# A helical minibinder against the transcriptional repressor DicA

The surface of DicA covered by the binder was largely nonpolar. It ran along the target's C-terminal helices, where phenylalanine, leucine and isoleucine side chains lay among polar and charged ones, and extended toward the N-terminus. The starting design was an 85-residue minibinder that met this surface with three helices.

Target sequence: MEFDYKGIGSRLQKRRKELGYTQEYVSEQTGITPFYISKMENGHVRFSLDMLITLTNCLKMDLGTALFGQRLIRDNTPASDFLFFYERASKKQRQILDNLVELIKTI

Starting binder sequence: HSRRERRRSEEERIRERYRTAFALAGRVMELLIRKDFTDEELDAIDRFVKKAIKKGKDAIAVLRFLIRQLESPDPFDYEAFEAYV

Predicted starting complex, target first:
């Protein structure tokens, strides 16, 4: 089963349009080029976790909603805490998290 | 069940595994940020994850093991990580 980059991209685009944001506005806020944002929204790139978190933060969007269309299920931690924690992560911590995503892709 | 219904049921089962895995990865992230692991300990964790990928270990089992180790109040157990992979 392929990782659902198209589904994720579709949800990102829908949320951007709900907010009335252009790709150019999101580009200015995130530092991601409008071209790359377009590719992410159409599922045409295998984007990094860092880029996904940056984009979902700009779009005021829960990461679980982006990934699966629903919030991440955690016992006592809301999904917004995931974005908070990632933004505070060191370079070494982010390297581990990126490799965890690579591990998950092997499912 | 029809072949279409079996395929849809299997797809939902796989999606649920992804949801579980990402929830567990979120817990790992929380532990890494909230607990004060040294650079040496972080390097060991990173090597462990890379090795688990290379050896084809089950992703969810690896994540659950990692959470158990990171949640422990005991000193960091380098041997447990090495033995697992």
């Amino acid at each position: 089963m392929e990782f659902d980059y198209k589904g994720i991209g579709s949800r990102l685009q829908k949320r951007r349009k709900e907010l009335g944001y252009t790709q150019e506005y999101v580009s200015e806020q995130t530092g991601i080029t409008p071209f790359y944002i377009s590719k992410m929204e159409n599922g045409h790139v295998r984007f990094s976790l860092d880029m996904l978190i940056t984009l979902t933060n700009c779009l005021k969007m829960d990461l679980g909603t982006a990934l699966f269309g629903q919030r991440l299920i955690r016992d006592n931690t809301p999904a917004s805490d995931f974005l908070f924690f990632y933004e505070r992560a060191s370079k070494k911590q982010r390297q581990i998290l990126d490799n965890l995503v690579e591990l998950i892709k092997t499912i | 069940h029809s072949r279409r219904e079996r395929r849809r049921s299997e797809e939902e089962r796989i999606r649920e595994r992804y949801r579980t895995a990402f929830a567990l990865a979120g817990r790992v992230m929380e532990l890494l940020i909230r607990k004060d692991f040294t650079d040496e300990e972080l390097d060991a964790i990173d090597r462990f994850v890379k090795k688990a990928i290379k050896k084809g270990k089950d992703a969810i089992a690896v994540l659950r093991f990692l959470i158990r180790q990171l949640e422990s109040p005991d000193p960091f157990d380098y041997e447990a990580f090495e033995a697992y992979v």

All structures and binding effects described here came from computation rather than measurement. Each round mutated the running best and compared the result with it.

Round 1. E30Y ranked about level with the starting design and was not kept. In binder helix 1, E30 had hydrogen-bonded to target T77 and rested against target F85. Tyrosine kept only the F85 contact, which suggested that the hydrogen bond was dispensable or that the ring made up for it.

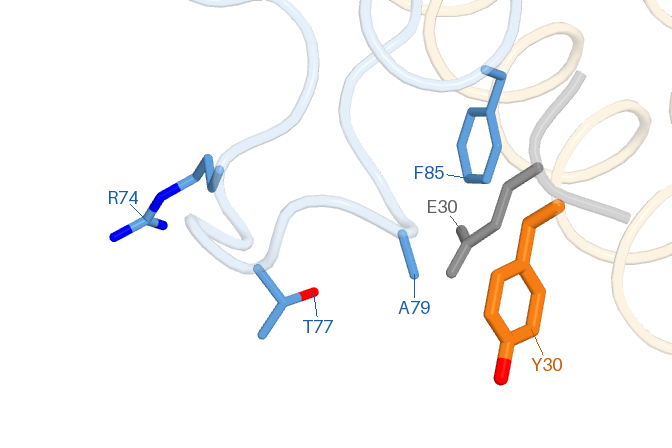
E30Y near target T77 and F85, with the old side chain in gray, the new one in orange and target residues in blue. Each close-up shows one of several predicted models, with close polar atoms joined by dashes; the text goes by what most predictions agree on, which may be fewer bonds.

Round 2. I53L was predicted to boost binding and became the running best. Both side chains lay against target E102 and L103 from helix 2, while elsewhere binder Y18 gained a hydrogen bond to the backbone of target K105. The unchanged local partners did not explain the gain, though leucine generally suits a helix better than isoleucine does.

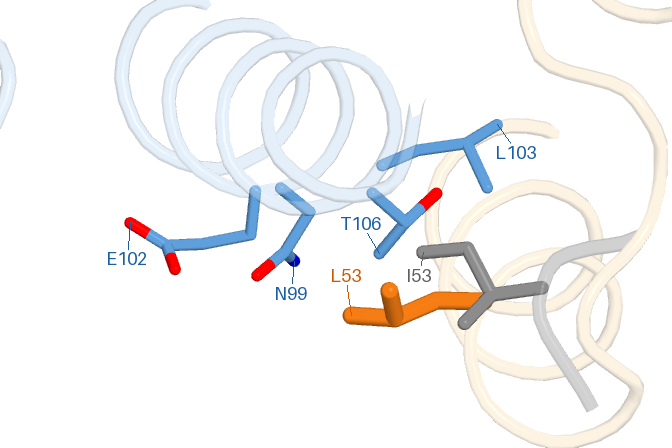
I53L beside target N99, E102, L103 and T106.

Round 3. E30R + L32A ranked far worse. In the running best, binder E30 formed a salt bridge with target R74, which arginine could not. Alanine at 32 had no steady contact, whereas leucine had touched target Q93 and I96 and made a backbone hydrogen bond to Q93. Since position 30 had tolerated tyrosine, losing the leucine was a plausible cause, but charge repulsion could also have contributed.

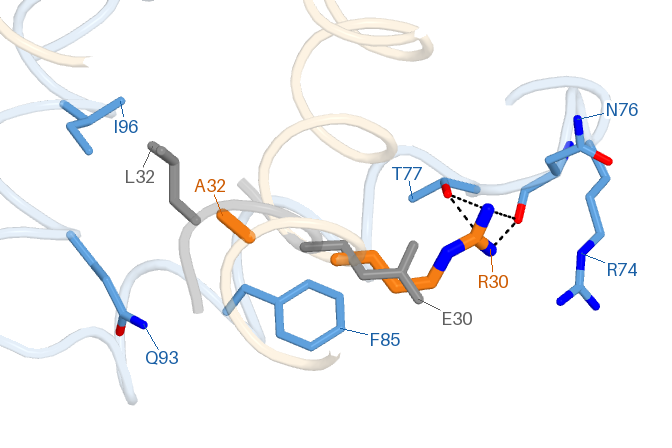
E30R + L32A with target R74, F85, Q93 and I96.

Round 4. Y18K + A23E was predicted to diminish binding. In helix 1, lysine kept the tyrosine's contacts with target F68, I104 and I107, lost F3 and K105, and hydrogen-bonded to the backbone of M1. Glutamate at 23 reached target L72 and I73, where alanine had touched R74. Placing charges beside nonpolar groups may have been costly, but neither mutation could be blamed alone.

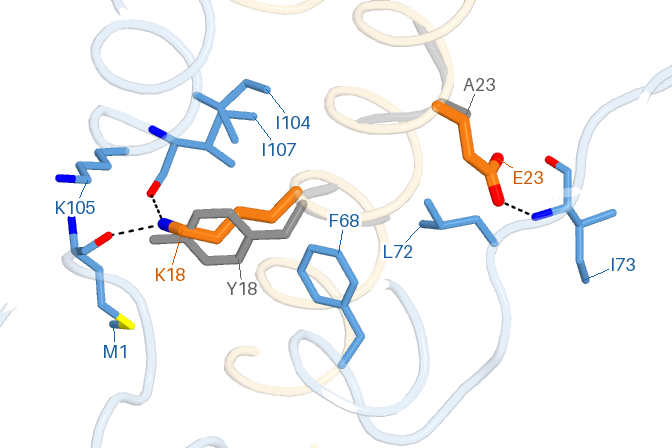
Y18K + A23E among target M1, F68, L72, I73 and I107.

Round 5. With F22Y + L66A, the design ranked far worse. Binder F22 had sat among target F3, L67, F68, V101 and I104, of which tyrosine retained only F68 and I104. In helix 3, shortening L66 removed its contact with target L100. A hydroxyl in an oily site and the loss of nonpolar packing were both possible penalties.

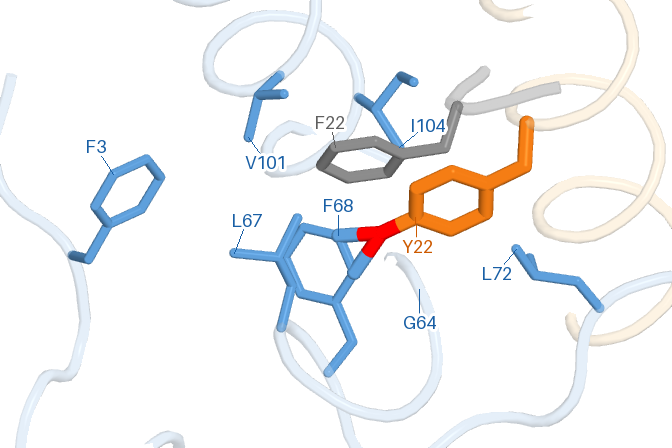
F22Y with target F3, L67, F68, V101 and I104.

Round 6. K50L + L66R ranked far below the running best. Binder K50 in helix 2 had only grazed target N99, and L66 had leaned on target L100. The mutant could not be placed reliably on the target, so its contacts were unknown. A charge at the nonpolar position 66 was a reasonable but untested explanation.

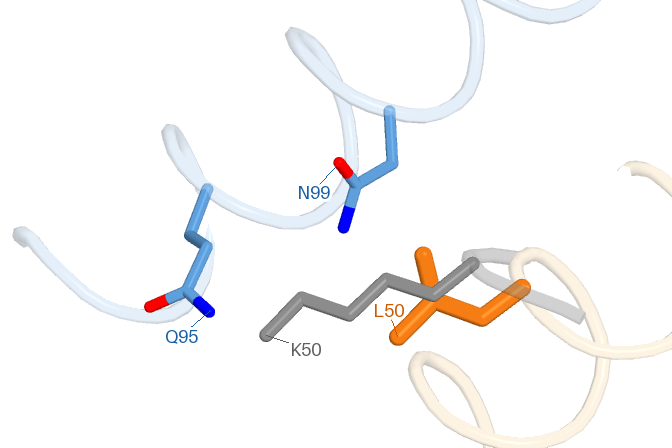
K50L near target Q95 and N99.

Round 7. R19A, on its own, was predicted to diminish binding. The arginine had extended from helix 1 to lie against target F68 and Q70, whereas alanine only brushed F68 and L72. Arginine's long chain can serve as a packing surface, and the methyl group was probably too short to replace it.

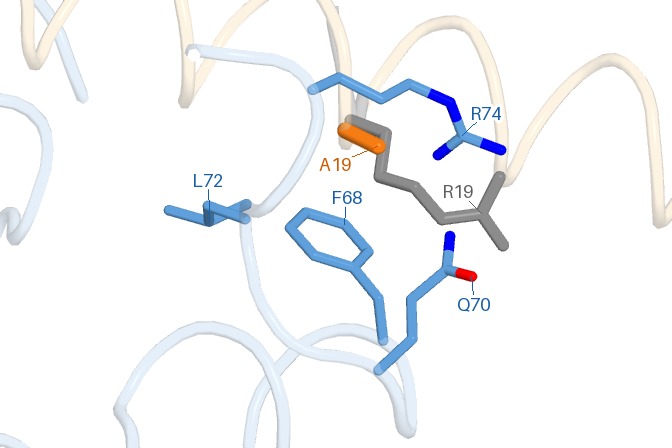
R19A beside target F68, Q70 and L72.

Round 8. F22H + K50F ranked much worse. Histidine gave up all the nonpolar partners of binder F22 and touched only target G64. Phenylalanine at 50, like lysine, scarcely reached target N99. The contacts pointed toward the polar ring at 22 as the problem, although the pairing left this unproven.

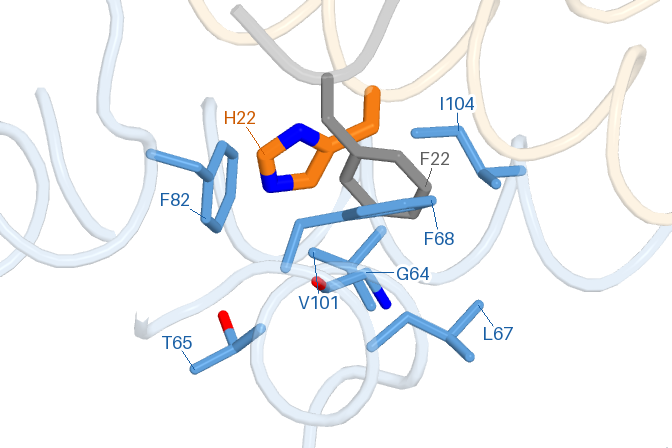
F22H with target G64, L67, F68, V101 and I104.

Round 9. The single mutation F22V ranked worse. Valine kept target I104 and picked up L72, but no longer met F3, L67, F68 or V101. Nonpolar character alone was apparently insufficient here, and the site seemed to call for a large side chain.

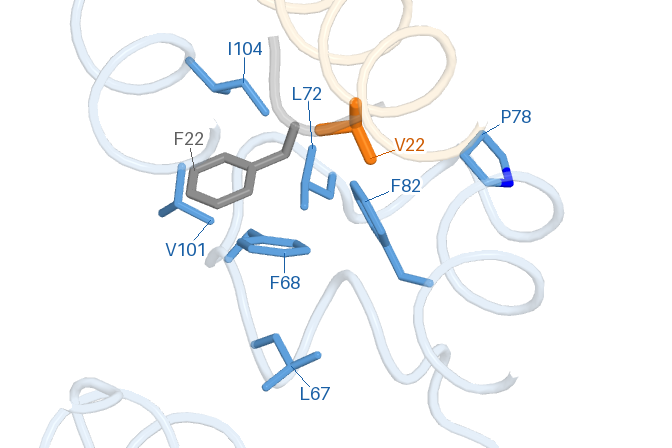
F22V among target L67, F68, L72, V101 and I104.

Round 10. Y18R + M29A was predicted to boost binding, and both mutations were carried forward. Of the tyrosine's many partners, arginine retained only target I107, including the hydrogen bond to its backbone. Alanine at 29 kept target F85 and L97 but lost Y86. Nearby, binder A25 gained target F82 and binder L32 gained target L97, as though removing the methionine had let helix 1 settle closer.

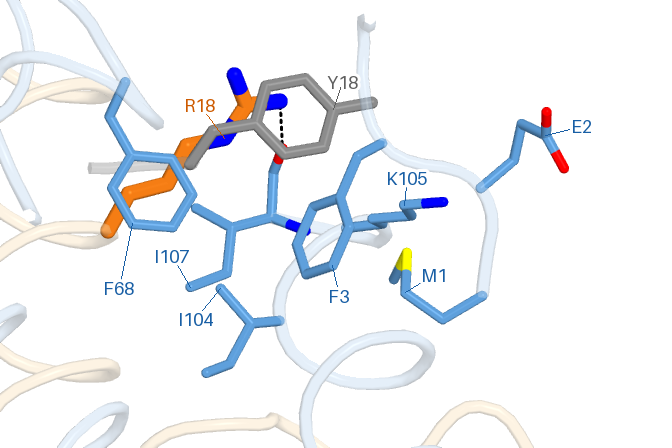
Y18R with target M1, F3, F68, K105 and I107.

Round 11. L32M + I33A left the ranking essentially unchanged and was set aside. Methionine preserved the leucine's contacts with target I96 and L97 and the backbone hydrogen bond to Q93. Alanine at 33 still touched target F85 but lost R88 and A89. Both positions seemed to allow some latitude among nonpolar residues, unless opposing effects cancelled.

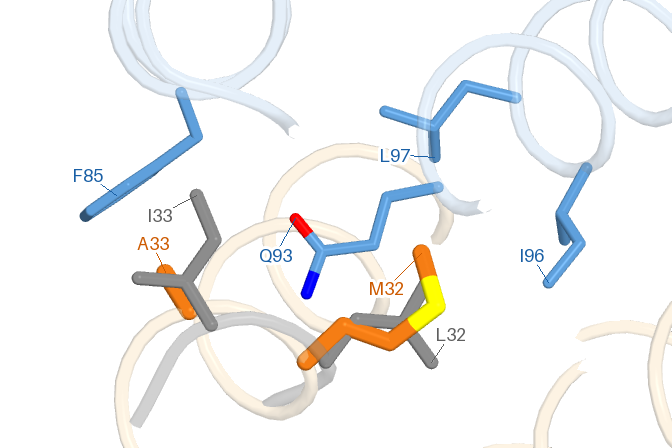
L32M + I33A near target F85, Q93, I96 and L97, with the old binder laid onto the new pose.

Round 12. A23R + V49W was predicted to diminish binding sharply. Arginine made only a glancing contact with target P78, on which alanine had rested. Tryptophan added target L103 to the valine's partners, N99 and L100, but its helix 2 neighbours L42 and D46 lost target Q93 and I96, respectively. The bulky ring may have wedged the helices apart, though the arginine could have shared the blame.

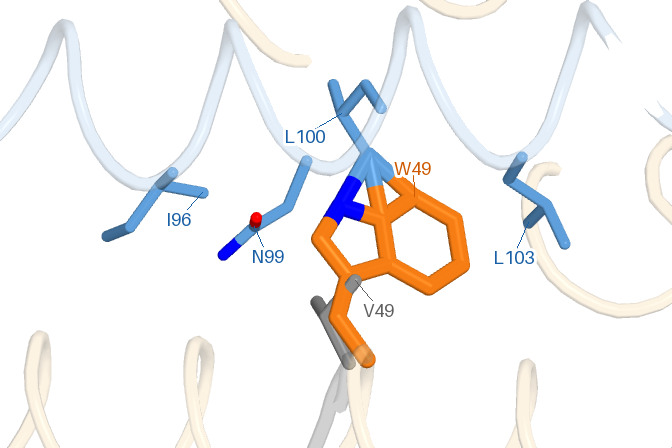
V49W against target I96, N99, L100 and L103.

Round 13. R34K + K57E made no appreciable difference to the ranking and was not retained. Lysine at 34 lay against target F85, which arginine had just skimmed. Binder position 57, in a loop, hardly reached target L103 with either charge. Both positions appeared peripheral.

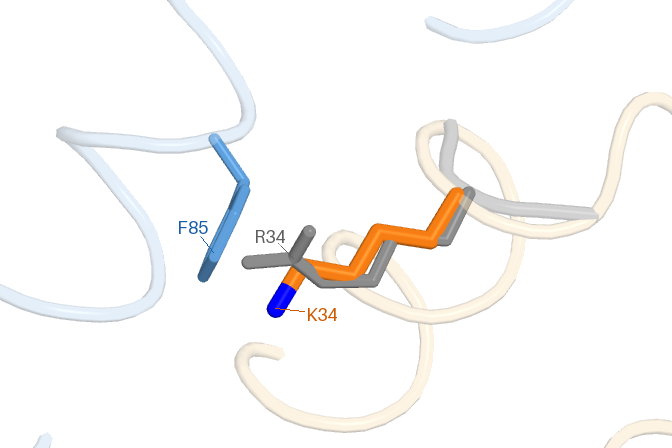
R34K beside target F85.

Round 14. F22W + I33V ranked better and became the running best. Binder F22 had by then been touching target F68, F82 and I104. Tryptophan gave up F68, kept the other two and added P78, A79 and V101. Valine at 33 matched the isoleucine's contacts with target F85, R88 and A89. The broader ring was the likelier source of the gain, although it was not tested alone.

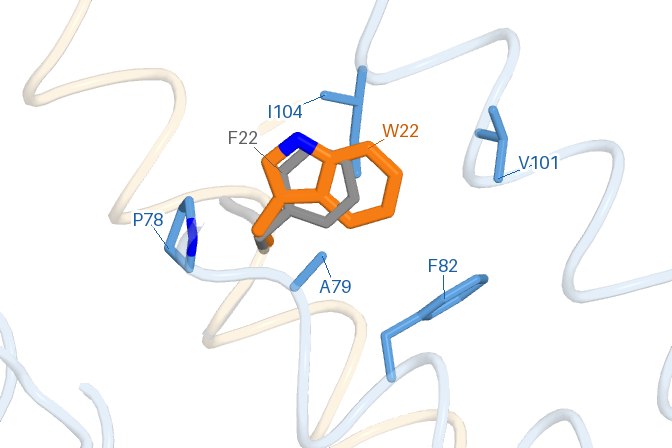
F22W among target P78, A79, F82, V101 and I104, with the old binder laid onto the new pose.

Round 15. D46N had little effect on predicted binding and was dropped. In helix 2, both residues lay on target I96 and hydrogen-bonded to target N99. An amide can accept a hydrogen bond as a carboxylate does, so the charge seemed unnecessary.

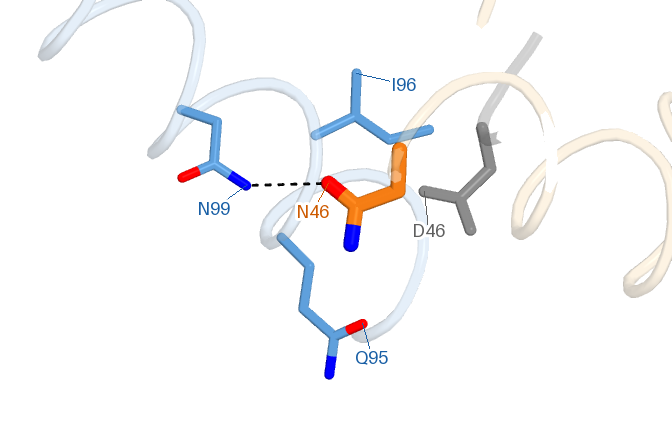
D46N near target Q95, I96 and N99.

Round 16. Restoring methionine with A29M ranked far worse. Alanine had touched only target L97, while methionine also reached F85 and Y86. However, the pose shifted, and binder W22, L32 and V33 lost target A79, L97 and R88, respectively. The larger side chain apparently gained contacts at its neighbours' expense, supporting M29A as the useful change in round 10.

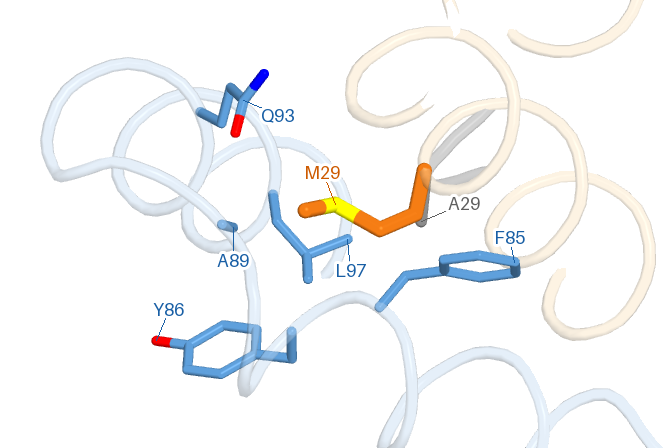
A29M with target F85, Y86 and L97, the old binder laid onto the new pose.

Round 17. R18Y, another reversion, ranked on a par with the running best, so arginine stayed. Tyrosine added contacts with target Q70, R71 and I104 without evident benefit. Both residues touched target I107 and hydrogen-bonded to its backbone, and that shared interaction may have been what mattered.

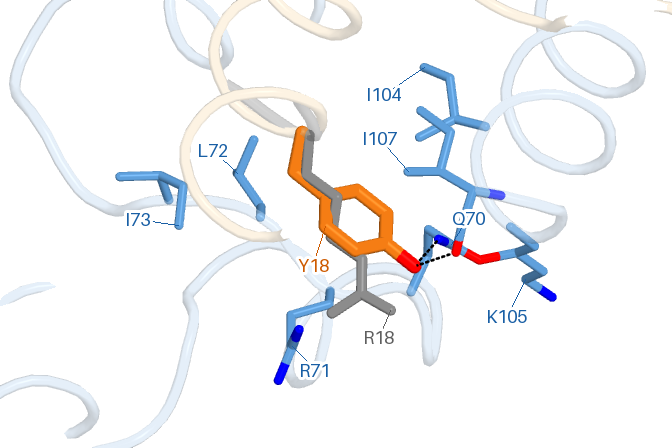
R18Y near target Q70, R71, I104 and I107, with the old binder laid onto the new pose.

Round 18. A21Y was predicted to diminish binding and was discarded. Alanine in helix 1 had rested on target I104. Tyrosine kept that contact, reached target I107 and hydrogen-bonded to the backbone of target L100, but binder R18 lost its hold on I107. The ring seemed to crowd out an existing interaction.

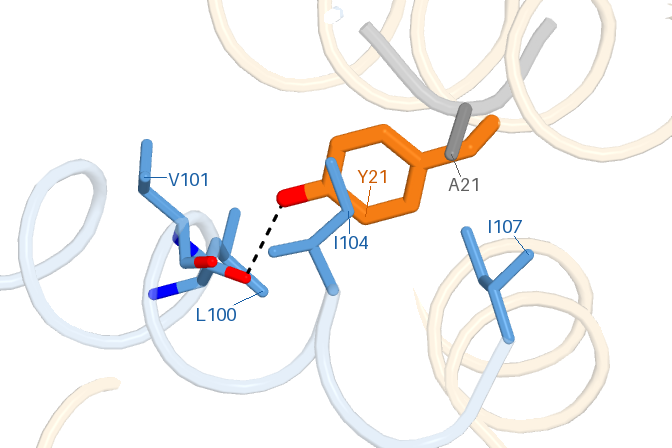
A21Y against target L100, I104 and I107.

The overall best was the design from round 14, carrying Y18R + F22W + M29A + I33V + I53L. It ranked far better than the starting design, and its interface was predicted with confidence.

Final binder sequence: HSRRERRRSEEERIRERRRTAWALAGRVAELLVRKDFTDEELDAIDRFVKKALKKGKDAIAVLRFLIRQLESPDPFDYEAFEAYV

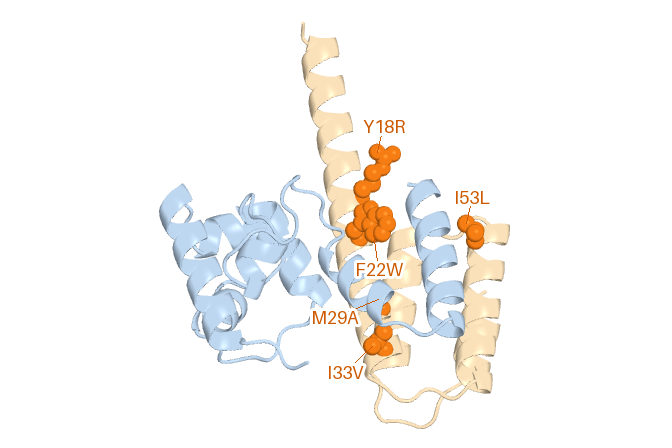
The final complex, with the target in pale blue, the binder in pale orange and side chains that differ from the start as orange spheres.

The predictions favored a closely fitted nonpolar interface. In binder helix 1, they favored a large aromatic residue at 22, with tryptophan spanning target P78, A79, F82, V101 and I104, and alanines at 21 and 29, facing target I104 and L97. Leucine or methionine at 32 covered target I96 and L97, and valine at 33 met target F85. In helix 2, V49 and L53 lay along target L100 and L103, which helix 3 also covered.

At the margins, the predictions favored a long side chain at binder position 19, arginine or tyrosine at 18 to bond with the target's I107 backbone, and aspartate or asparagine at 46 for target N99. The salt bridge from binder D43 to target K92 was present but untested. The clearest things to avoid were added bulk at binder positions 21 and 29 and shortened side chains at 19 and 22. Paired mutations also cautioned, less firmly, against polar rings at 22, tryptophan at 49, alanine at 32 and replacing L66.